# Shaping a nanobody against a DUF1876 protein

The target is a DUF1876 domain-containing protein from Micromonosporaceae. The site lies mostly on its beta strands, where hydrophobic and aromatic side chains sit among acidic ones, with loop residues at the margins.

Target sequence: MTAMKRWNVEILIGEVDNRTYAEAQLYDEIRDDLVGTGQARLRPDEPDIPEIGDEIAVSRALSELGHRLLVAAAGDLEEATHHHVSLER

Starting nanobody (VHH): QVQLVESGGGSVQAGGSLRLSCAASGYTLSNGVVGWFRQAPGKEREGVAALFTRRGRAYYADSVKGRFTVSLDNAKNTVYLQMNSLKPEDTALYYCAAYPSLRSSRQGGSLPEYWGQGTQVTVSA

Predicted complex (target, then binder):
């Protein structure tokens, strides 16, 4: 191993109309940034705990970002090998 | 010192348009979240719109979706709320609010919210 790398993910949260929106952005100086988004809505009959909406929205945003990373990795391998690649398991 | 200053409020007849401005100083809006809120007399403050400023992704309350548009002018460090097809129900004191970018904050506690003073919007039938 001859190099170390650091990635940064910024998570921003906003709330509108009893919905929590989250945006998870992976910063990439070489290519366009990857972004996952997620949202959550509190039902009228659920406990009034604001952190639950944040956790759900952020979890969904991070899951989408992870999927977008997998898609990017598959594309990079296809470019390098000229074959269709699936990294899902 | 972070300051947010709203302007552009006023009186208009139903069906009219107004554009609110939220000018920031001491804080760069281009990588964060800016929200528009409103409060009518006797009611709780409600969120109207949120703008995730880095990529320009906006979200709206159902009551204003399709009528209101939020945008950012990076050069002027100013967020706008374009309000079209105004209704008497839109009458309220409108506030902008911003959260600092995580890159500019320290961990270990809640980040401070920054609020403007508000600008009044009055829509006549």
């Amino acid at each position: 191993m001859t190099a170390m790398k650091r990635w940064n993910v910024e998570i921003l949260i906003g709330e509108v109309d009893n919905r929590t929106y989250a945006e998870a952005q992976l910063y990439d100086e070489i290519r366009d940034d990857l972004v996952g988004t997620g949202q959550a809505r509190l039902r009228p009959d659920e406990p009034d705990i604001p952190e639950i909406g944040d956790e759900i929205a952020v979890s969904r945003a991070l899951s989408e970002l992870g999927h977008r990373l997998l898609v990017a990795a598959a594309g990079d391998l296809e470019e390098a090998t000229h074959h269709h690649v699936s990294l899902e398991r | 010192q972070v300051q947010l200053v709203e302007s552009g409020g006023g009186s208009v007849q139903a069906g009219g348009s107004l554009r609110l401005s939220c000018a920031a100083s001491g804080y760069t809006l281009s990588n964060g979240v800016v929200g528009w809120f409103r409060q009518a007399p006797g009611k709780e403050r409600e969120g109207v719109a949120a703008l995730f400023t880095r990529r320009g992704r906006a979200y709206y309350a159902d009551s204003v979706k399709g009528r209101f548009t939020v945008s950012l002018d990076n050069a002027k460090n100013t967020v706008y709320l374009q309000m079209n097809s105004l209704k008497p129900e839109d009458t309220a004191l409108y506030y902008c609010a911003a959260y600092p970018s995580l890159r500019s904050s320290r961990q270990g506690g809640s980040l401070p919210e920054y609020w403007g003073q508000g600008t009044q919007v009055t829509v006549s039938a």

Both chains are numbered sequentially, without an antibody numbering scheme. All structures and binding outcomes here are predictions, with no measurements behind them. Each design modifies the best one so far, called the parent sequence.

## The CDR loops and their reach

G32A adds a methyl group in the binder's CDR1, where glycine only grazes target L12. In silico, the variant's affinity is on par with that of the parent sequence. Alanine also just brushes L12, so the methyl seems to add little useful contact.

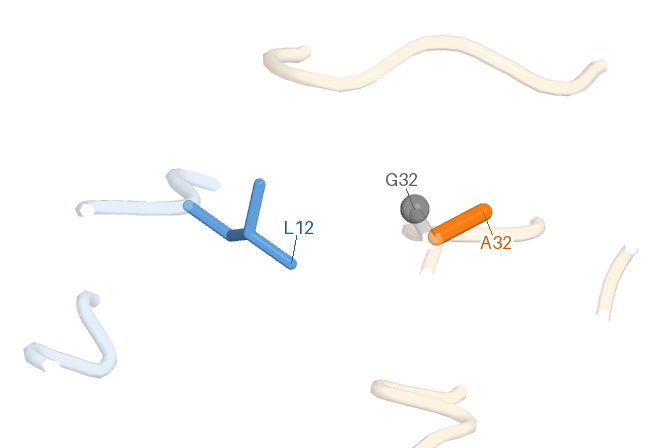
G32A beside target L12, with the old side chain gray, the new one orange and target residues blue. Here and below, any dashes link polar atoms that lie close in one sampled model; the text counts only contacts that most of the models share.

Y59F removes the hydroxyl from a CDR2 tyrosine that rests against target Y21. Introduced into the parent sequence, it produces a predicted loss in binding. The variant has no reliable modeled pose. The hydroxyl may matter, though the ring's contact with Y21 does not explain why.

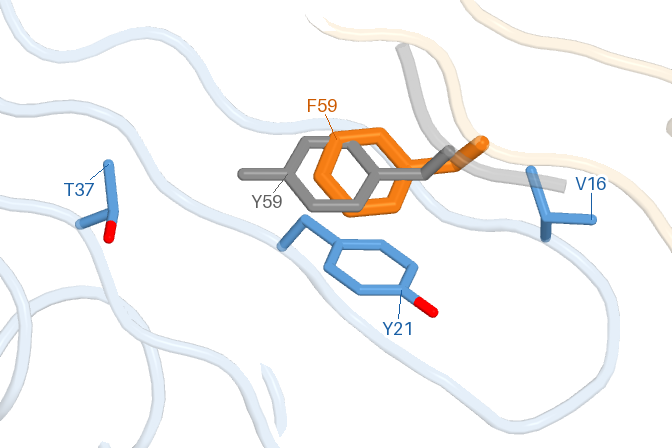
Y59F with target V16, Y21 and T37.

R103K swaps one positive side chain for another in CDR3, where arginine makes no consistent target contact. After this substitution, the binder is expected to bind as before. Lysine finds no lasting partner either, so little seems to be lost or gained.

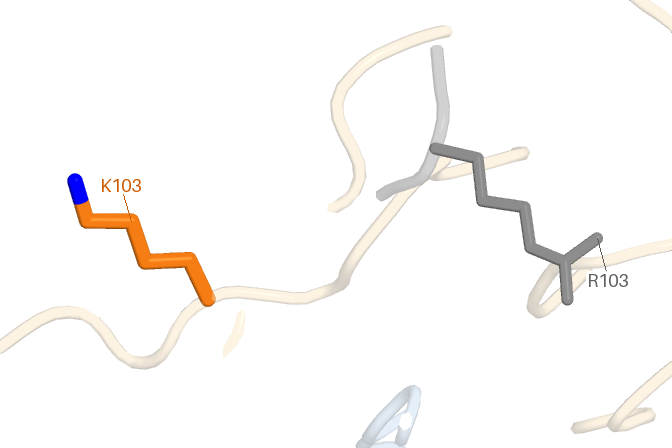
R103K, with the old binder overlaid on the new pose and no target residue near enough to draw.

## CDR2 and the strand face

F52N puts a small amide in place of a CDR2 phenylalanine that lies across target L12, I13, Y21 and E23. The modeled substitution appears to impair binding. No dependable pose emerges, plausibly because asparagine cannot cover the surface that the ring did.

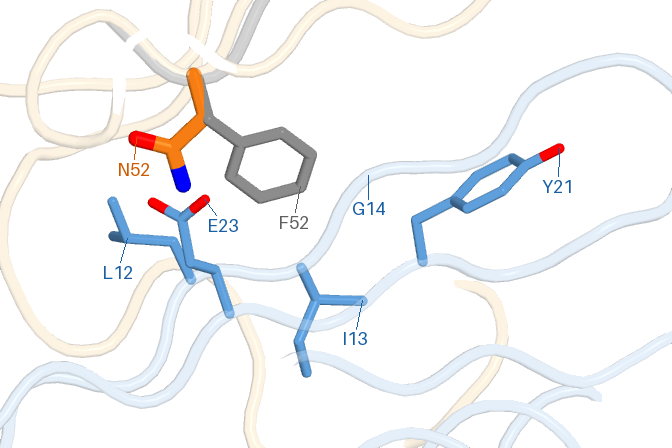
F52N, overlaid on the earlier design's pose, with target L12, I13, G14, Y21 and E23.

F52L replaces the same ring, spanning target L12 and Y21, with a branched hydrophobic side chain. In this variant, the binder's predicted hold on the target is weaker. Its placement is uncertain too. Hydrophobicity alone seems insufficient, perhaps because leucine lacks a flat face.

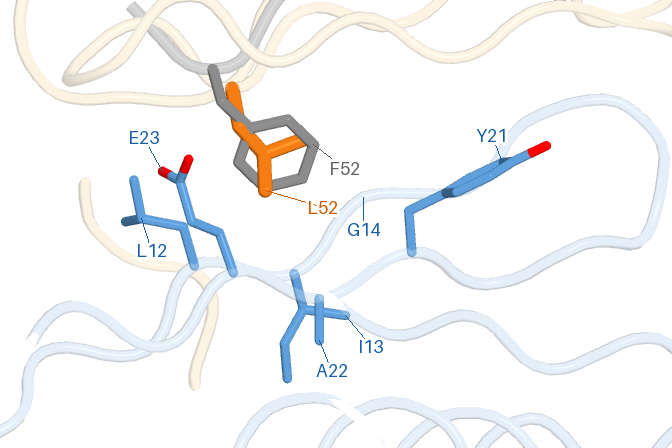
F52L with target L12, I13, G14, Y21, A22 and E23.

F52W offers that patch a larger aromatic group than phenylalanine. The variant's computed affinity declines relative to the parent sequence, and no clear binding pose is found. Tryptophan may be too broad for the space between the two proteins.

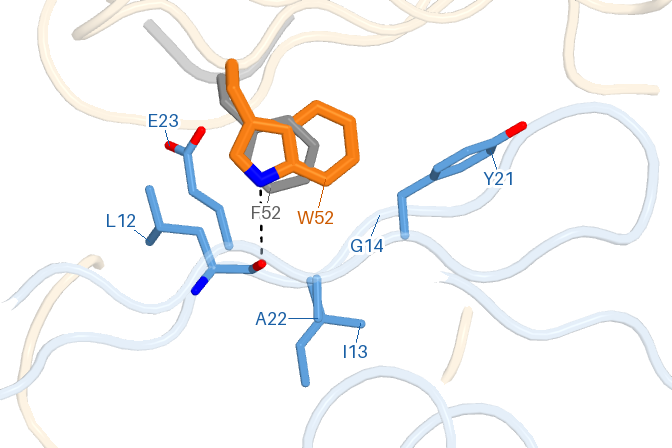
F52W with target L12, I13, G14, Y21, A22 and E23.

F52N+L102F exchanges the ring over target L12 and Y21 for asparagine and adds a ring in CDR3, where binder L102 has no stable contact. Together they produce a predicted loss in binding. The pose is unresolved, as with F52N alone. L102F evidently fails to compensate, but its own effect is unknown.

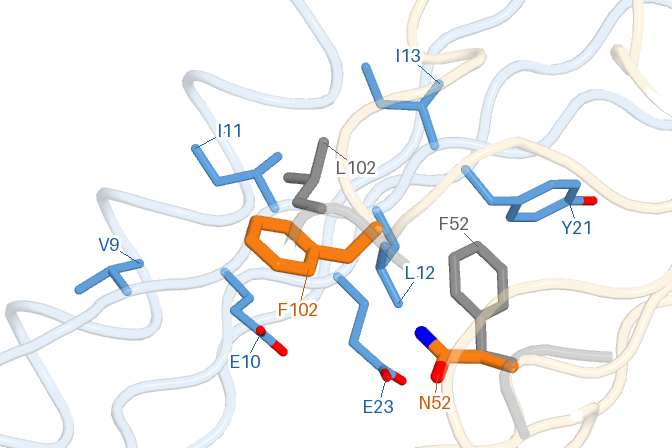
F52N+L102F, overlaid on the earlier design's pose, with target V9, E10, I11, L12, I13, Y21 and E23.

F52W+R103K enlarges the ring on that same patch and replaces the unengaged CDR3 arginine. After both substitutions, the model suggests looser binding, with no trustworthy pose. Given the two single variants, tryptophan is the likely cause.

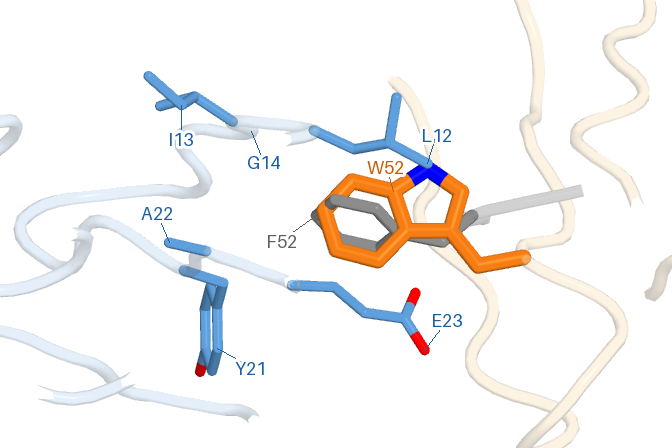
The F52W substitution of F52W+R103K, with target L12, I13, G14, Y21, A22 and E23.

A50W introduces a large ring at a CDR2 alanine that makes only glancing contact with target V16. In the model, it appears to impair binding. The variant cannot be placed with confidence, and one possibility is that the rigid indole does not fit here.

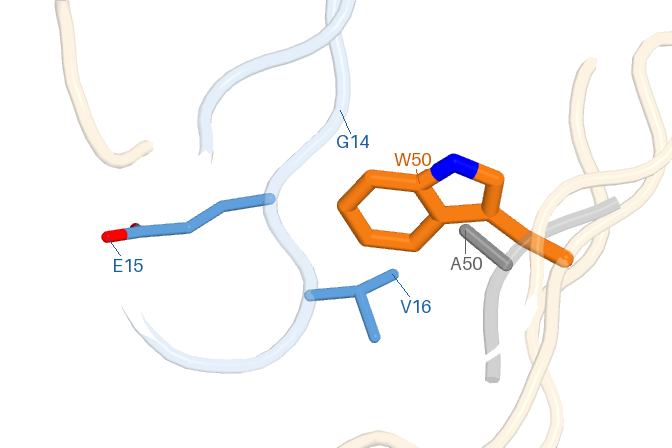
A50W with target G14, E15 and V16.

F52Y adds just a hydroxyl to the ring against target L12, I13, Y21 and E23. The binder's predicted hold is weaker, and its pose is again uncertain. The hydroxyl may be crowded or buried without a partner. With smaller, larger and more polar replacements all faring worse, the patch seems closely matched to phenylalanine.

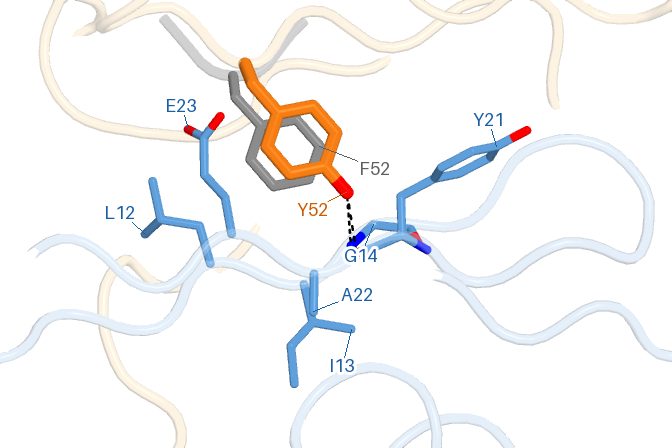
F52Y with target L12, I13, G14, Y21, A22 and E23.

## Charged side chains of CDR2 and CDR3

R57T shortens a CDR2 arginine that forms a salt bridge with target E23 and leans on T37. In silico, affinity matches that of the parent sequence. Threonine hardly reaches E23, so the salt bridge seems dispensable. Exposed charge pairs often contribute little because water competes for both partners.

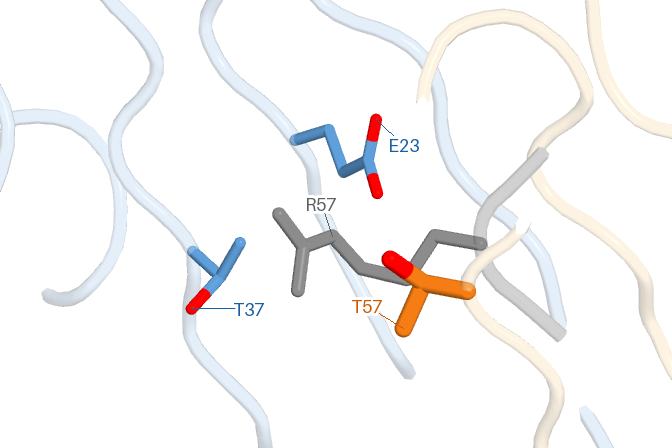
R57T with target E23 and T37.

R103N removes the charge from the CDR3 arginine that has no regular target partner. It produces no net change in predicted binding. Asparagine stays unengaged, as lysine did, suggesting that this position contributes little in the current pose. The starting nanobody remains the parent sequence.

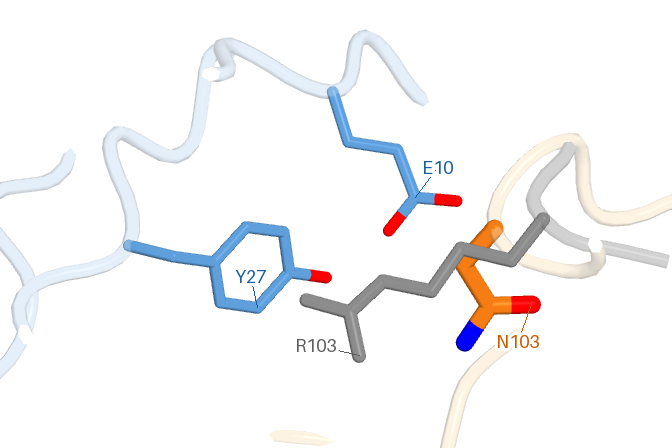
R103N with target E10 and Y27.

## Around the target's L12 to V16 stretch

A50L places a medium-sized hydrophobic side chain where binder alanine skims target V16. After this substitution, the binder is predicted to bind tighter. Leucine settles against target G14, E15 and Y21. Glycine has no side chain, which probably leaves a hollow that alanine underfills and tryptophan cannot fit. A50L joins the parent sequence.

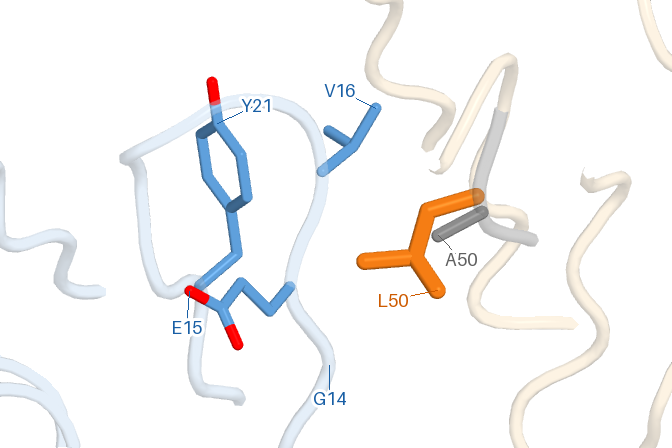
A50L with target G14, E15, V16 and Y21.

V33L lengthens a CDR1 side chain that already sits against target L12. Modeled on top of A50L, it appears to enhance binding. The partner is still L12, so the gain may come from a snugger fit between hydrophobic surfaces. The parent sequence now carries A50L+V33L.

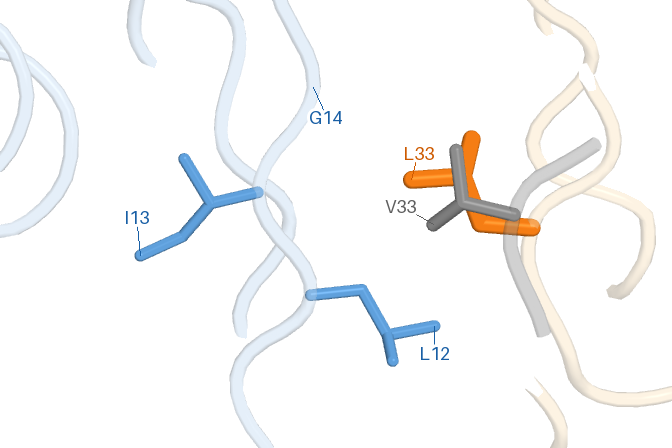
V33L with target L12, I13 and G14.

## The site's acidic margins

N31K brings a positive charge to CDR1. The asparagine, initially hydrogen bonded to target E10, now only brushes L12 and Q25. In this variant, the binder's predicted hold is unchanged. Lysine forms a salt bridge with target D32, but the cost of pulling both charges from water may cancel the benefit. The substitution is not kept.

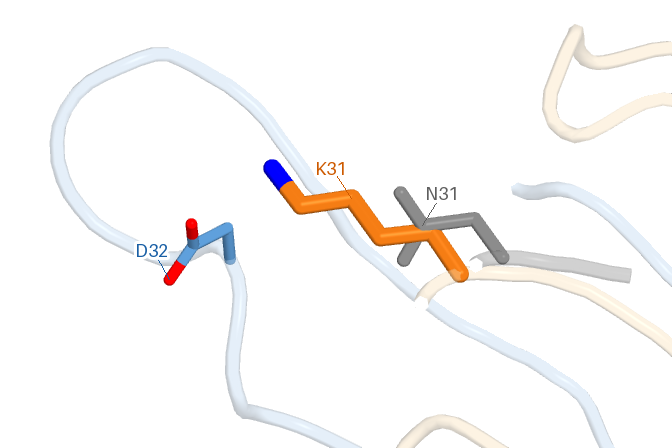
N31K with target D32.

L102Y puts an aromatic ring in CDR3, where leucine now lightly touches target E10. Computed affinity is on par with that of the parent sequence. Tyrosine lies against target N8, E10 and Y27, and there is a backbone hydrogen bond with E10.

Elsewhere, binder R54 trades its salt bridge with target D33 for hydrogen bonds to the backbone of L26 and D32, while binder R55 approaches the similarly charged target R68. Gains and losses may offset each other, and L102 stays.

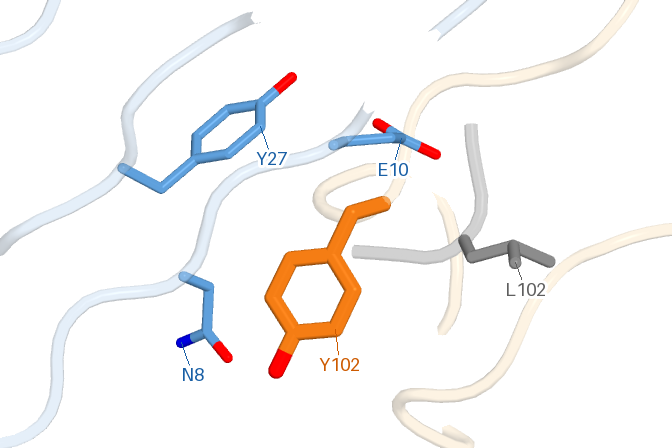
L102Y with target N8, E10 and Y27.

R54L+R55S replaces neighboring CDR2 arginines. R54 contacts target Q25 and D33, hydrogen bonding to the former and forming a salt bridge with the latter. R55 hydrogen bonds to the D33 backbone and rests on V35. Introduced into the parent sequence, the pair produces a predicted gain in binding and is kept.

L54 now nestles against target Q25, D33 and V35, while S55 hydrogen bonds to E23. Binder N31 gains a backbone hydrogen bond with target Q25, and the previously idle binder R103 hydrogen bonds to Q25 and pairs with D33. Shorter, uncharged side chains may let CDR2 sit closer and make room for CDR3, though neither substitution can be credited alone.

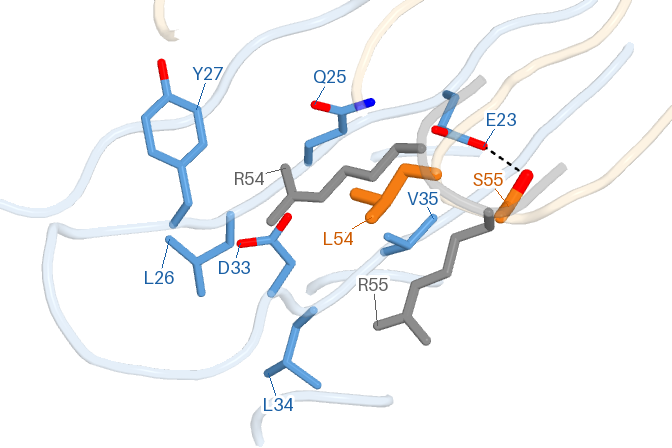
R54L+R55S with target E23, Q25, L26, Y27, D33, L34 and V35.

## The whole interface

The best design carries V33L+A50L+R54L+R55S. It is predicted to bind far better than the starting nanobody, with moderate confidence in the modeled interface.

Final sequence: QVQLVESGGGSVQAGGSLRLSCAASGYTLSNGLVGWFRQAPGKEREGVALLFTLSGRAYYADSVKGRFTVSLDNAKNTVYLQMNSLKPEDTALYYCAAYPSLRSSRQGGSLPEYWGQGTQVTVSA

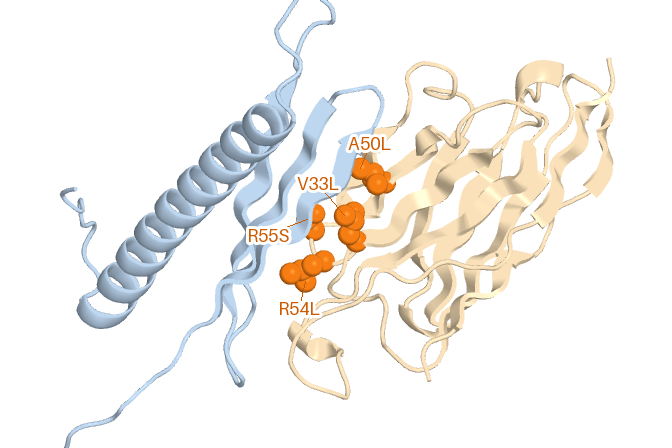
The final complex, with the target pale blue, the binder pale orange and the substituted side chains as orange spheres.

The predictions favor a closely fitted hydrophobic center. On the binder, that means phenylalanine at 52 across target L12 and Y21, tyrosine at 59 against Y21, leucine at 33 against L12, and leucine at 50 over G14 to V16. Beside this center, they favor leucine at 54 near target V35 together with serine at 55 facing E23.

Polar contacts complete the modeled interface. Binder S101 and L102 hydrogen bond with target E10, and framework D62 pairs with target R19, though these contacts are not tested individually. Binder R103 reaches target Q25 and D33, so its earlier tolerance of substitution may no longer hold.

The predictions argue against replacing F52, removing the Y59 hydroxyl or putting tryptophan at 50. They give little reason to pursue salt bridges from binder positions 31 or 57. This target appears to reward side chains of the right size and shape more than added charge.